Interviewer: The target is a TIGR02450 family Trp-rich protein from Prochlorococcus.

Its sequence, possibly a single domain, is: MKWPPTLCWTAPKTINGNRHFQVKAYGGKNEDRWVDIFPTKNKKDIKRISWAKLKSEWTTGWLRLPKDKV

The starting nanobody is: QVQLQESGGGLVQAGGSLRLSCAASGRTFSLQLSGWYRQAPGKEREFVATISRGGSTAYADSVKGRFTISRDNAKNTVYLQMNSLKPEDTAVYYCAAFTWDLPPSADVFVIWDYWGQGTQVTVSS

Modelled complex:
Amino acid sequence: MKWPPTLCWTAPKTINGNRHFQVKAYGGKNEDRWVDIFPTKNKKDIKRISWAKLKSEWTTGWLRLPKDKV
Amino acid sequence: QVQLQESGGGLVQAGGSLRLSCAASGRTFSLQLSGWYRQAPGKEREFVATISRGGSTAYADSVKGRFTISRDNAKNTVYLQMNSLKPEDTAVYYCAAFTWDLPPSADVFVIWDYWGQGTQVTVSS
């Protein structure tokens, strides 16, 4: 997975009712790289995740999910 | 929503100065970072300068020492003072605003929330 991050992400599990997230900002170097993301449903709920975790555990894009539209 | 309007562009001789303004209207209380970008014909839009709400700044190497970004939070206006202008500074200048506060830095990148329409700066030799 290449830096910088793509803009759209799907969480591996539902987080407070959300699966689809967007990138707000990103930065850092090497192992200290971070990404600020927010759920598409609440753009004020910004959380920071390490790049390592995002690229290894999350899926790029907004996947169509079978149970709901999250 | 927020609207941004640039002004102050124009034609100027090399070595001259211009001051650009970016006035914000609407729900401006949420604006934390502001910046200036420019785009010359046939080129990609490039970073010029950023300023945080607290006054911390960052600049592109090509403009350091010649350009100064500043802001007046009471007037919801961001400025770009451009001195010692060169023909290669010719471009459309855009202001941008961001609703989340981050320290300006060479290794921090934001997905800007709002963009202005642009103002033309032309520097003749």

Designer: All structures and effects on binding described here are predicted by a model, not measured in a laboratory.

Interviewer: Numbering each chain sequentially, what happens with glutamine in place of Asp107, in the binder's CDR3 loop?

Designer: The calculation disfavors it, so the starting design remains the parent, the best so far. Asp107 makes a backbone hydrogen bond with target Gly28 and touches target Lys29. The mutant cannot be placed reliably, which leaves the cause unclear.

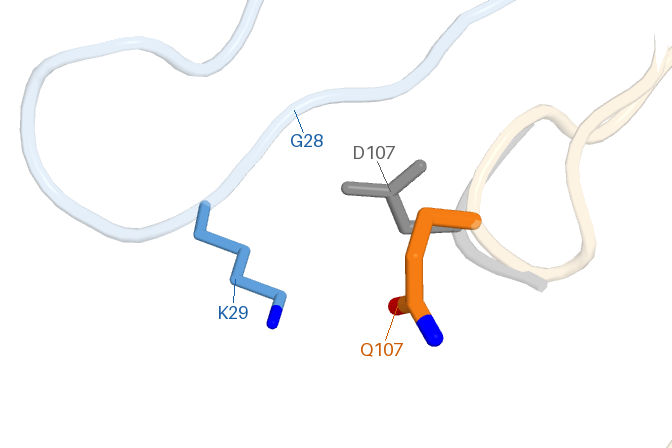
Glutamine (orange) in place of binder Asp107 (gray), with target Gly28 and Lys29 (blue). Each close-up shows one of several predicted models, with close polar atoms joined by dashes; some don't hold up in repeat predictions, and the text doesn't count them.

Interviewer: And proline in place of Ile111, in the same loop?

Designer: That is disfavored too. Ile111 rests against target Leu7 and Lys24 and pairs its backbone with that of Lys24, in a strand. The mutant's placement is uncertain, but proline lacks an amide hydrogen and probably disrupts such pairing.

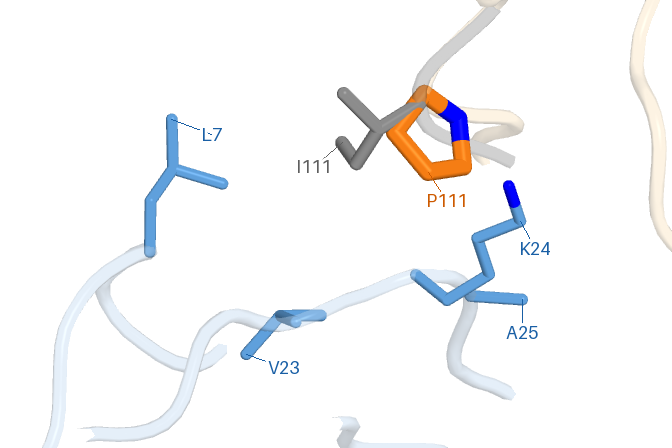
Proline in place of Ile111, laid onto the parent's pose, with target Leu7, Val23, Lys24 and Ala25.

Interviewer: What about tyrosine in place of Trp100, also in CDR3?

Designer: It is strongly favored, and this mutant becomes the parent. Tryptophan touches only target Ile46. Tyrosine keeps that contact, reaches target Lys24 and Asp36, and hydrogen-bonds to Asp36. The smaller ring seems to fit better while offering the carboxylate a hydroxyl.

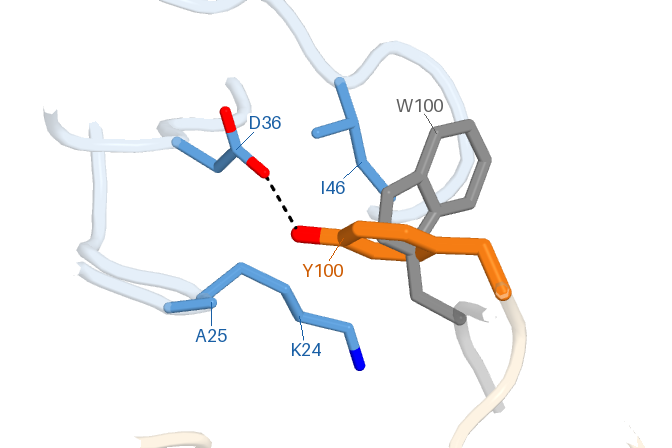
Tyrosine in place of Trp100, with target Lys24, Ala25, Asp36 and Ile46.

Interviewer: How does lysine in place of Tyr100 fare?

Designer: The calculation strongly disfavors it, and tyrosine stays. No dependable arrangement emerges for the mutant, so I can only infer that a flexible, charged chain is a poor substitute for the ring lying against target Lys24, Asp36 and Ile46.

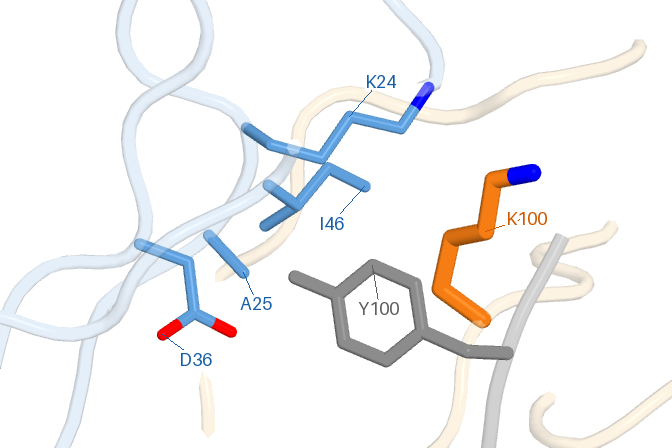
Lysine in place of Tyr100, with target Lys24, Ala25, Asp36 and Ile46.

Interviewer: And aspartate in place of Phe98, near the start of CDR3?

Designer: This change is favored and carried forward. Phenylalanine lies against target Lys24 and Ala25, whereas aspartate forms a salt bridge with Lys24. Elsewhere, binder Tyr100 gains contact with Ala25, Ile111 adds a backbone hydrogen bond to Lys24, and Asp113 gains a salt bridge with target Lys43. Binder Asp107 lets go of target Gly28 and Lys29, and Val110 of target Ala25. The new polar pairings apparently outweigh those losses.

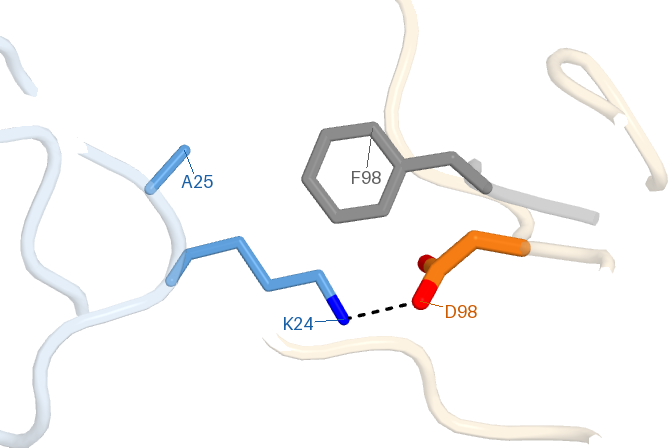
Aspartate in place of Phe98, with target Lys24 and Ala25.

Interviewer: What does arginine in place of Tyr100 do?

Designer: It is heavily disfavored. Of tyrosine's contacts with target Lys24, Ala25, Asp36 and Ile46, arginine keeps only Ile46, and the hydrogen bond goes. Binder Leu102 also loses target Trp34, and Asp113 its bridge to target Lys43, suggesting that the disturbance spreads along the loop.

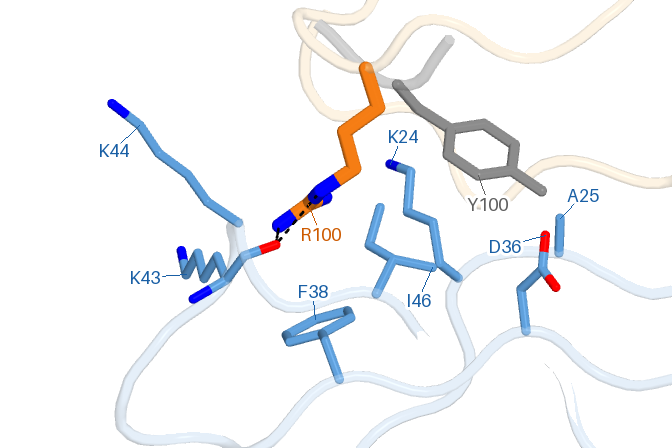
Arginine in place of Tyr100, with target residues including Lys24, Asp36, Lys43 and Ile46.

Interviewer: And glutamate in place of Asp113, late in CDR3?

Designer: The result is about level, so the parent stands. Aspartate bridges target Lys24 and Lys43, while the longer glutamate bridges only Lys43. Binder Tyr100 loses target Ala25 and Leu102 loses target Trp34, at no evident cost. Perhaps binder Asp98 is partner enough for Lys24.

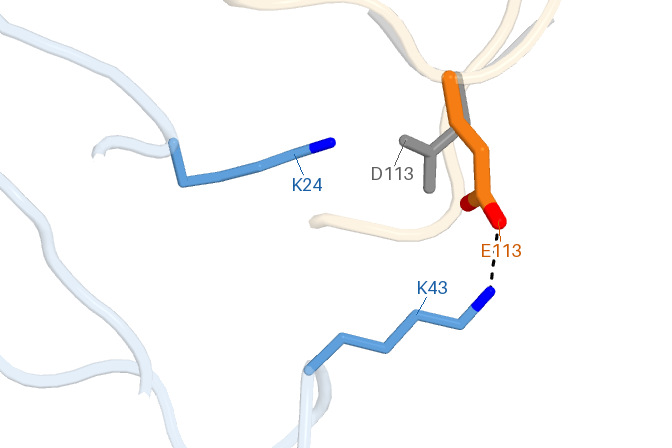
Glutamate in place of Asp113, with target Lys24 and Lys43.

Interviewer: What about glutamine in place of Leu102, in the same loop?

Designer: The calculation favors it, making this mutant the parent. Like leucine, glutamine leans on target Trp34, but it also hydrogen-bonds to target Arg48. A polar tip plausibly suits a spot where an aromatic ring and a charged group lie close together.

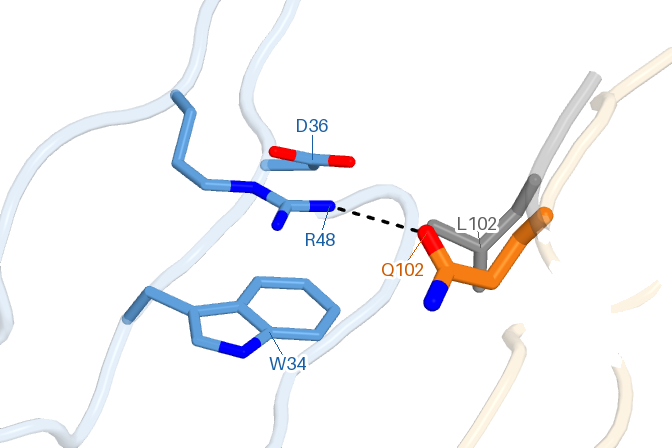
Glutamine in place of Leu102, with target Trp34, Asp36 and Arg48.

Interviewer: How does tryptophan in place of Ile111 compare?

Designer: It is neither favored nor disfavored, and isoleucine stays. Tryptophan preserves the contacts with target Leu7 and Lys24, including the backbone hydrogen bonds to Lys24, and also reaches target Val23. That extra contact brings no predicted advantage.

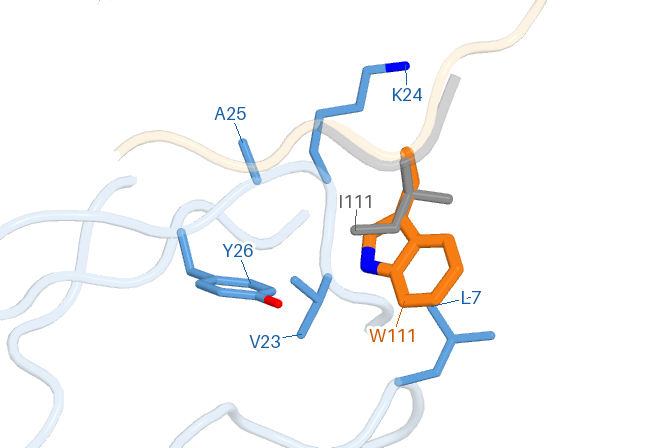
Tryptophan in place of Ile111, with target Leu7 and Val23 through Tyr26.

Interviewer: And leucine in place of Asp98?

Designer: That is strongly disfavored. Leucine touches target Lys24 but cannot form aspartate's salt bridge, and binder Asp113 loses its bridge to target Lys43. Since both leucine and phenylalanine trail aspartate, this position appears to need charge more than hydrophobic contact.

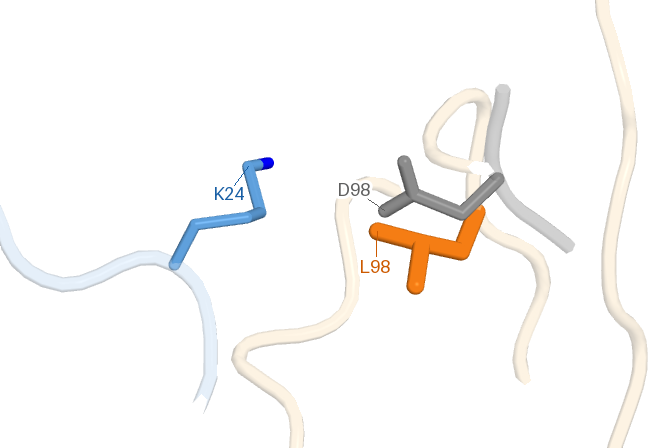
Leucine in place of Asp98, with target Lys24.

Interviewer: What happens with methionine in place of Phe109, also in CDR3?

Designer: The calculation is essentially indifferent, so phenylalanine is kept. Both residues lie against target Tyr26 and make a backbone-to-backbone hydrogen bond with it. An aromatic ring seems unnecessary for that job.

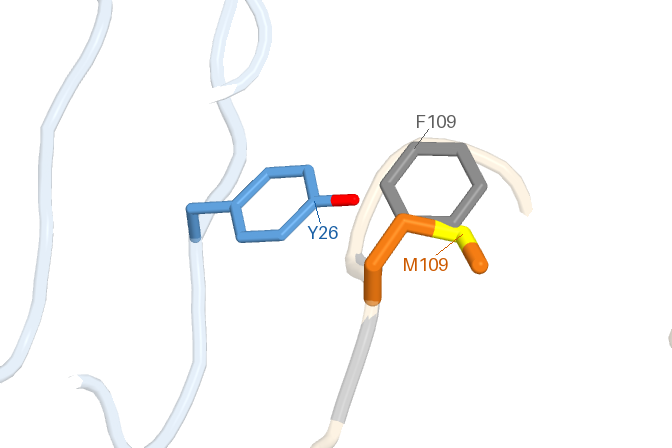
Methionine in place of Phe109, with target Tyr26.

Interviewer: And tyrosine in place of Phe109?

Designer: It comes out about even as well and is not adopted. The packing and backbone bond with target Tyr26 persist, and the added hydroxyl finds no predicted partner on the target.

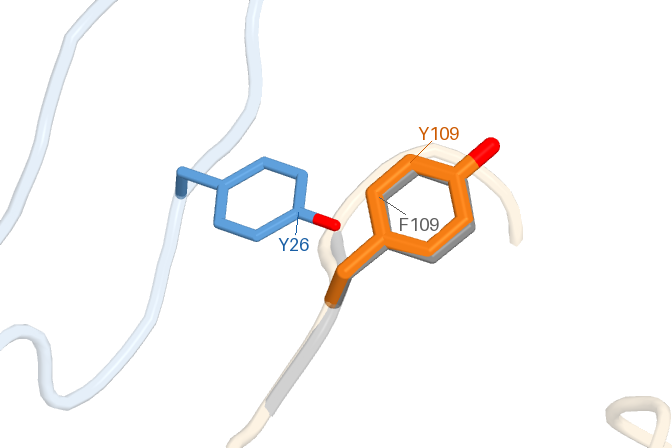
Tyrosine in place of Phe109, with target Tyr26.

Interviewer: What does proline in place of Ile111 do in the current parent?

Designer: Here it is strongly disfavored. Isoleucine touches target Leu7 and holds target Lys24 through backbone hydrogen bonds, while the mutant yields no trustworthy complex. Because the much larger tryptophan is tolerated, proline's constrained backbone and missing amide hydrogen are the likely problem.

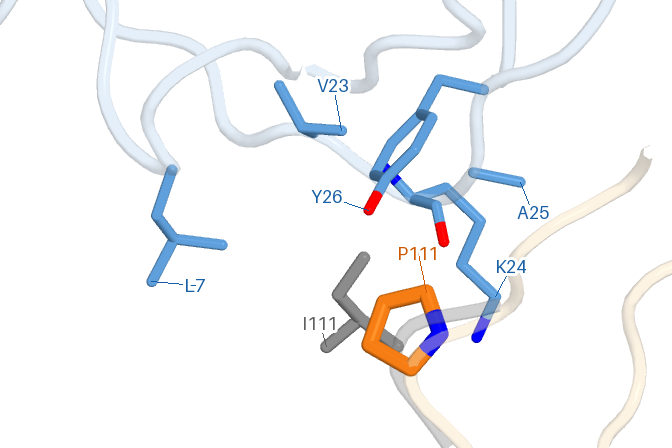
Proline in place of Ile111, with target Leu7 and Val23 through Tyr26.

Interviewer: And lysine in place of Tyr100, in this parent?

Designer: The calculation disfavors it by a wide margin. Lysine still touches target Lys24 and Ile46 and trades the hydrogen bond with target Asp36 for a salt bridge. However, it loses target Ala25, and binder Gln102 loses both target Trp34 and Arg48. A salt bridge apparently cannot make up for the ring, which may help position the neighboring loop.

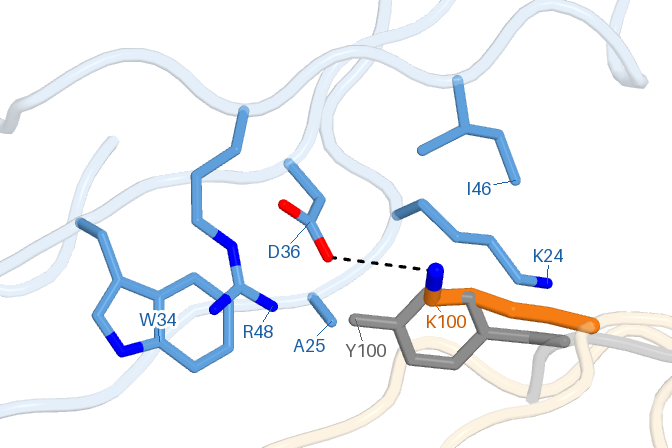
Lysine in place of Tyr100, with target Lys24, Ala25, Trp34, Asp36, Ile46 and Arg48.

Interviewer: How does glutamate in place of Asp113 fare now that Gln102 is present?

Designer: It is again roughly neutral, and aspartate remains. Glutamate gives up the bridge to target Lys24 but lies against target Lys43 and keeps that bridge. Either acid seems to serve.

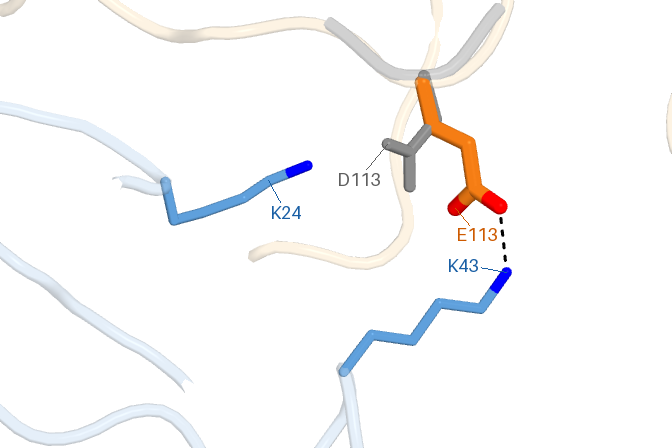
Glutamate in place of Asp113, with target Lys24 and Lys43.

Interviewer: What about phenylalanine in place of Ile111?

Designer: It roughly ties with the parent, which is retained. Phenylalanine keeps isoleucine's contacts and backbone bonds and adds target Val23 and Tyr26, while binder Asp107 gains a salt bridge with target Lys29. The contacts do not explain why these additions bring no gain.

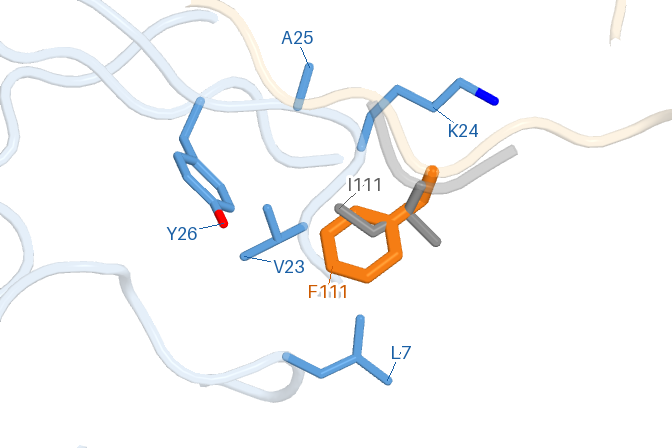
Phenylalanine in place of Ile111, with target Leu7 and Val23 through Tyr26.

Interviewer: And glutamate in place of Gln102?

Designer: The calculation shows no clear preference, so glutamine stays. Glutamate still touches target Trp34 and turns the hydrogen bond with target Arg48 into a salt bridge. It also brings a negative charge close to target Asp36, so attraction and repulsion may cancel.

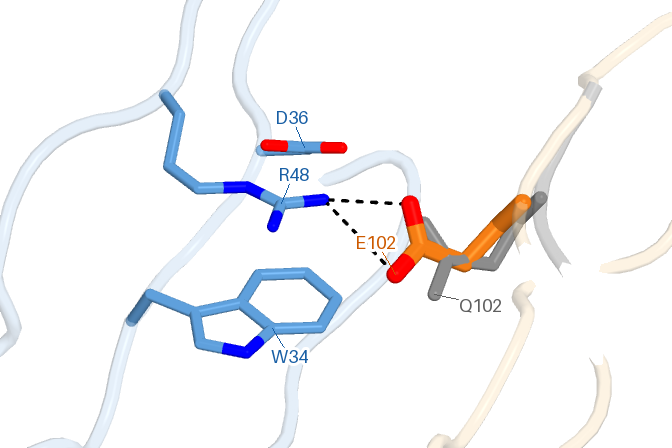
Glutamate in place of Gln102, with target Trp34, Asp36 and Arg48.

Interviewer: Which design comes out best overall?

Designer: The one with aspartate in place of Phe98, tyrosine in place of Trp100 and glutamine in place of Leu102. It is strongly favored over the start, and its interface is predicted with confidence.

Its sequence is: QVQLQESGGGLVQAGGSLRLSCAASGRTFSLQLSGWYRQAPGKEREFVATISRGGSTAYADSVKGRFTISRDNAKNTVYLQMNSLKPEDTAVYYCAADTYDQPPSADVFVIWDYWGQGTQVTVSS

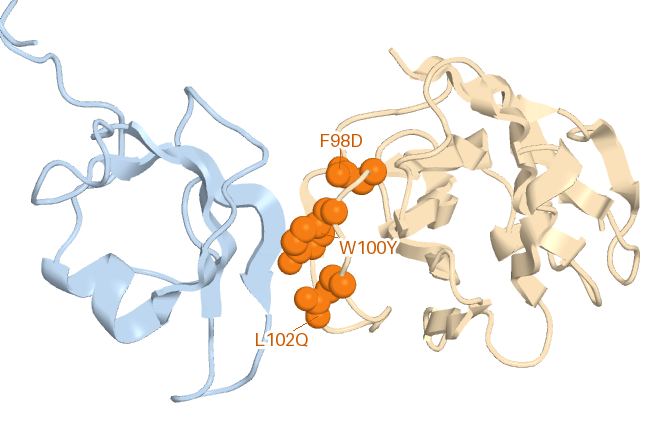
The final complex, with the target pale blue, the binder pale orange and the side chains that differ from the start as orange spheres.

Interviewer: So what does this target want from a binder?

Designer: The predictions favor a CDR3 that pairs its backbone with the target strand at Lys24 and Tyr26, through binder positions 111 and 109. The side chains there have latitude: isoleucine, phenylalanine or tryptophan at 111, and phenylalanine, methionine or tyrosine at 109. Beside them, binder Val108 rests against target Trp34.

The calculation is choosier at binder positions 98 and 100. It favors aspartate at 98, facing target Lys24, and tyrosine at 100, which combines ring packing with a hydrogen bond to target Asp36. At 102, glutamine or glutamate spans target Trp34 and Arg48, and at 113 either acid pairs with target Lys43.

The predictions argue against proline at 111, lysine, arginine or tryptophan at 100, hydrophobic residues at 98, and glutamine at 107.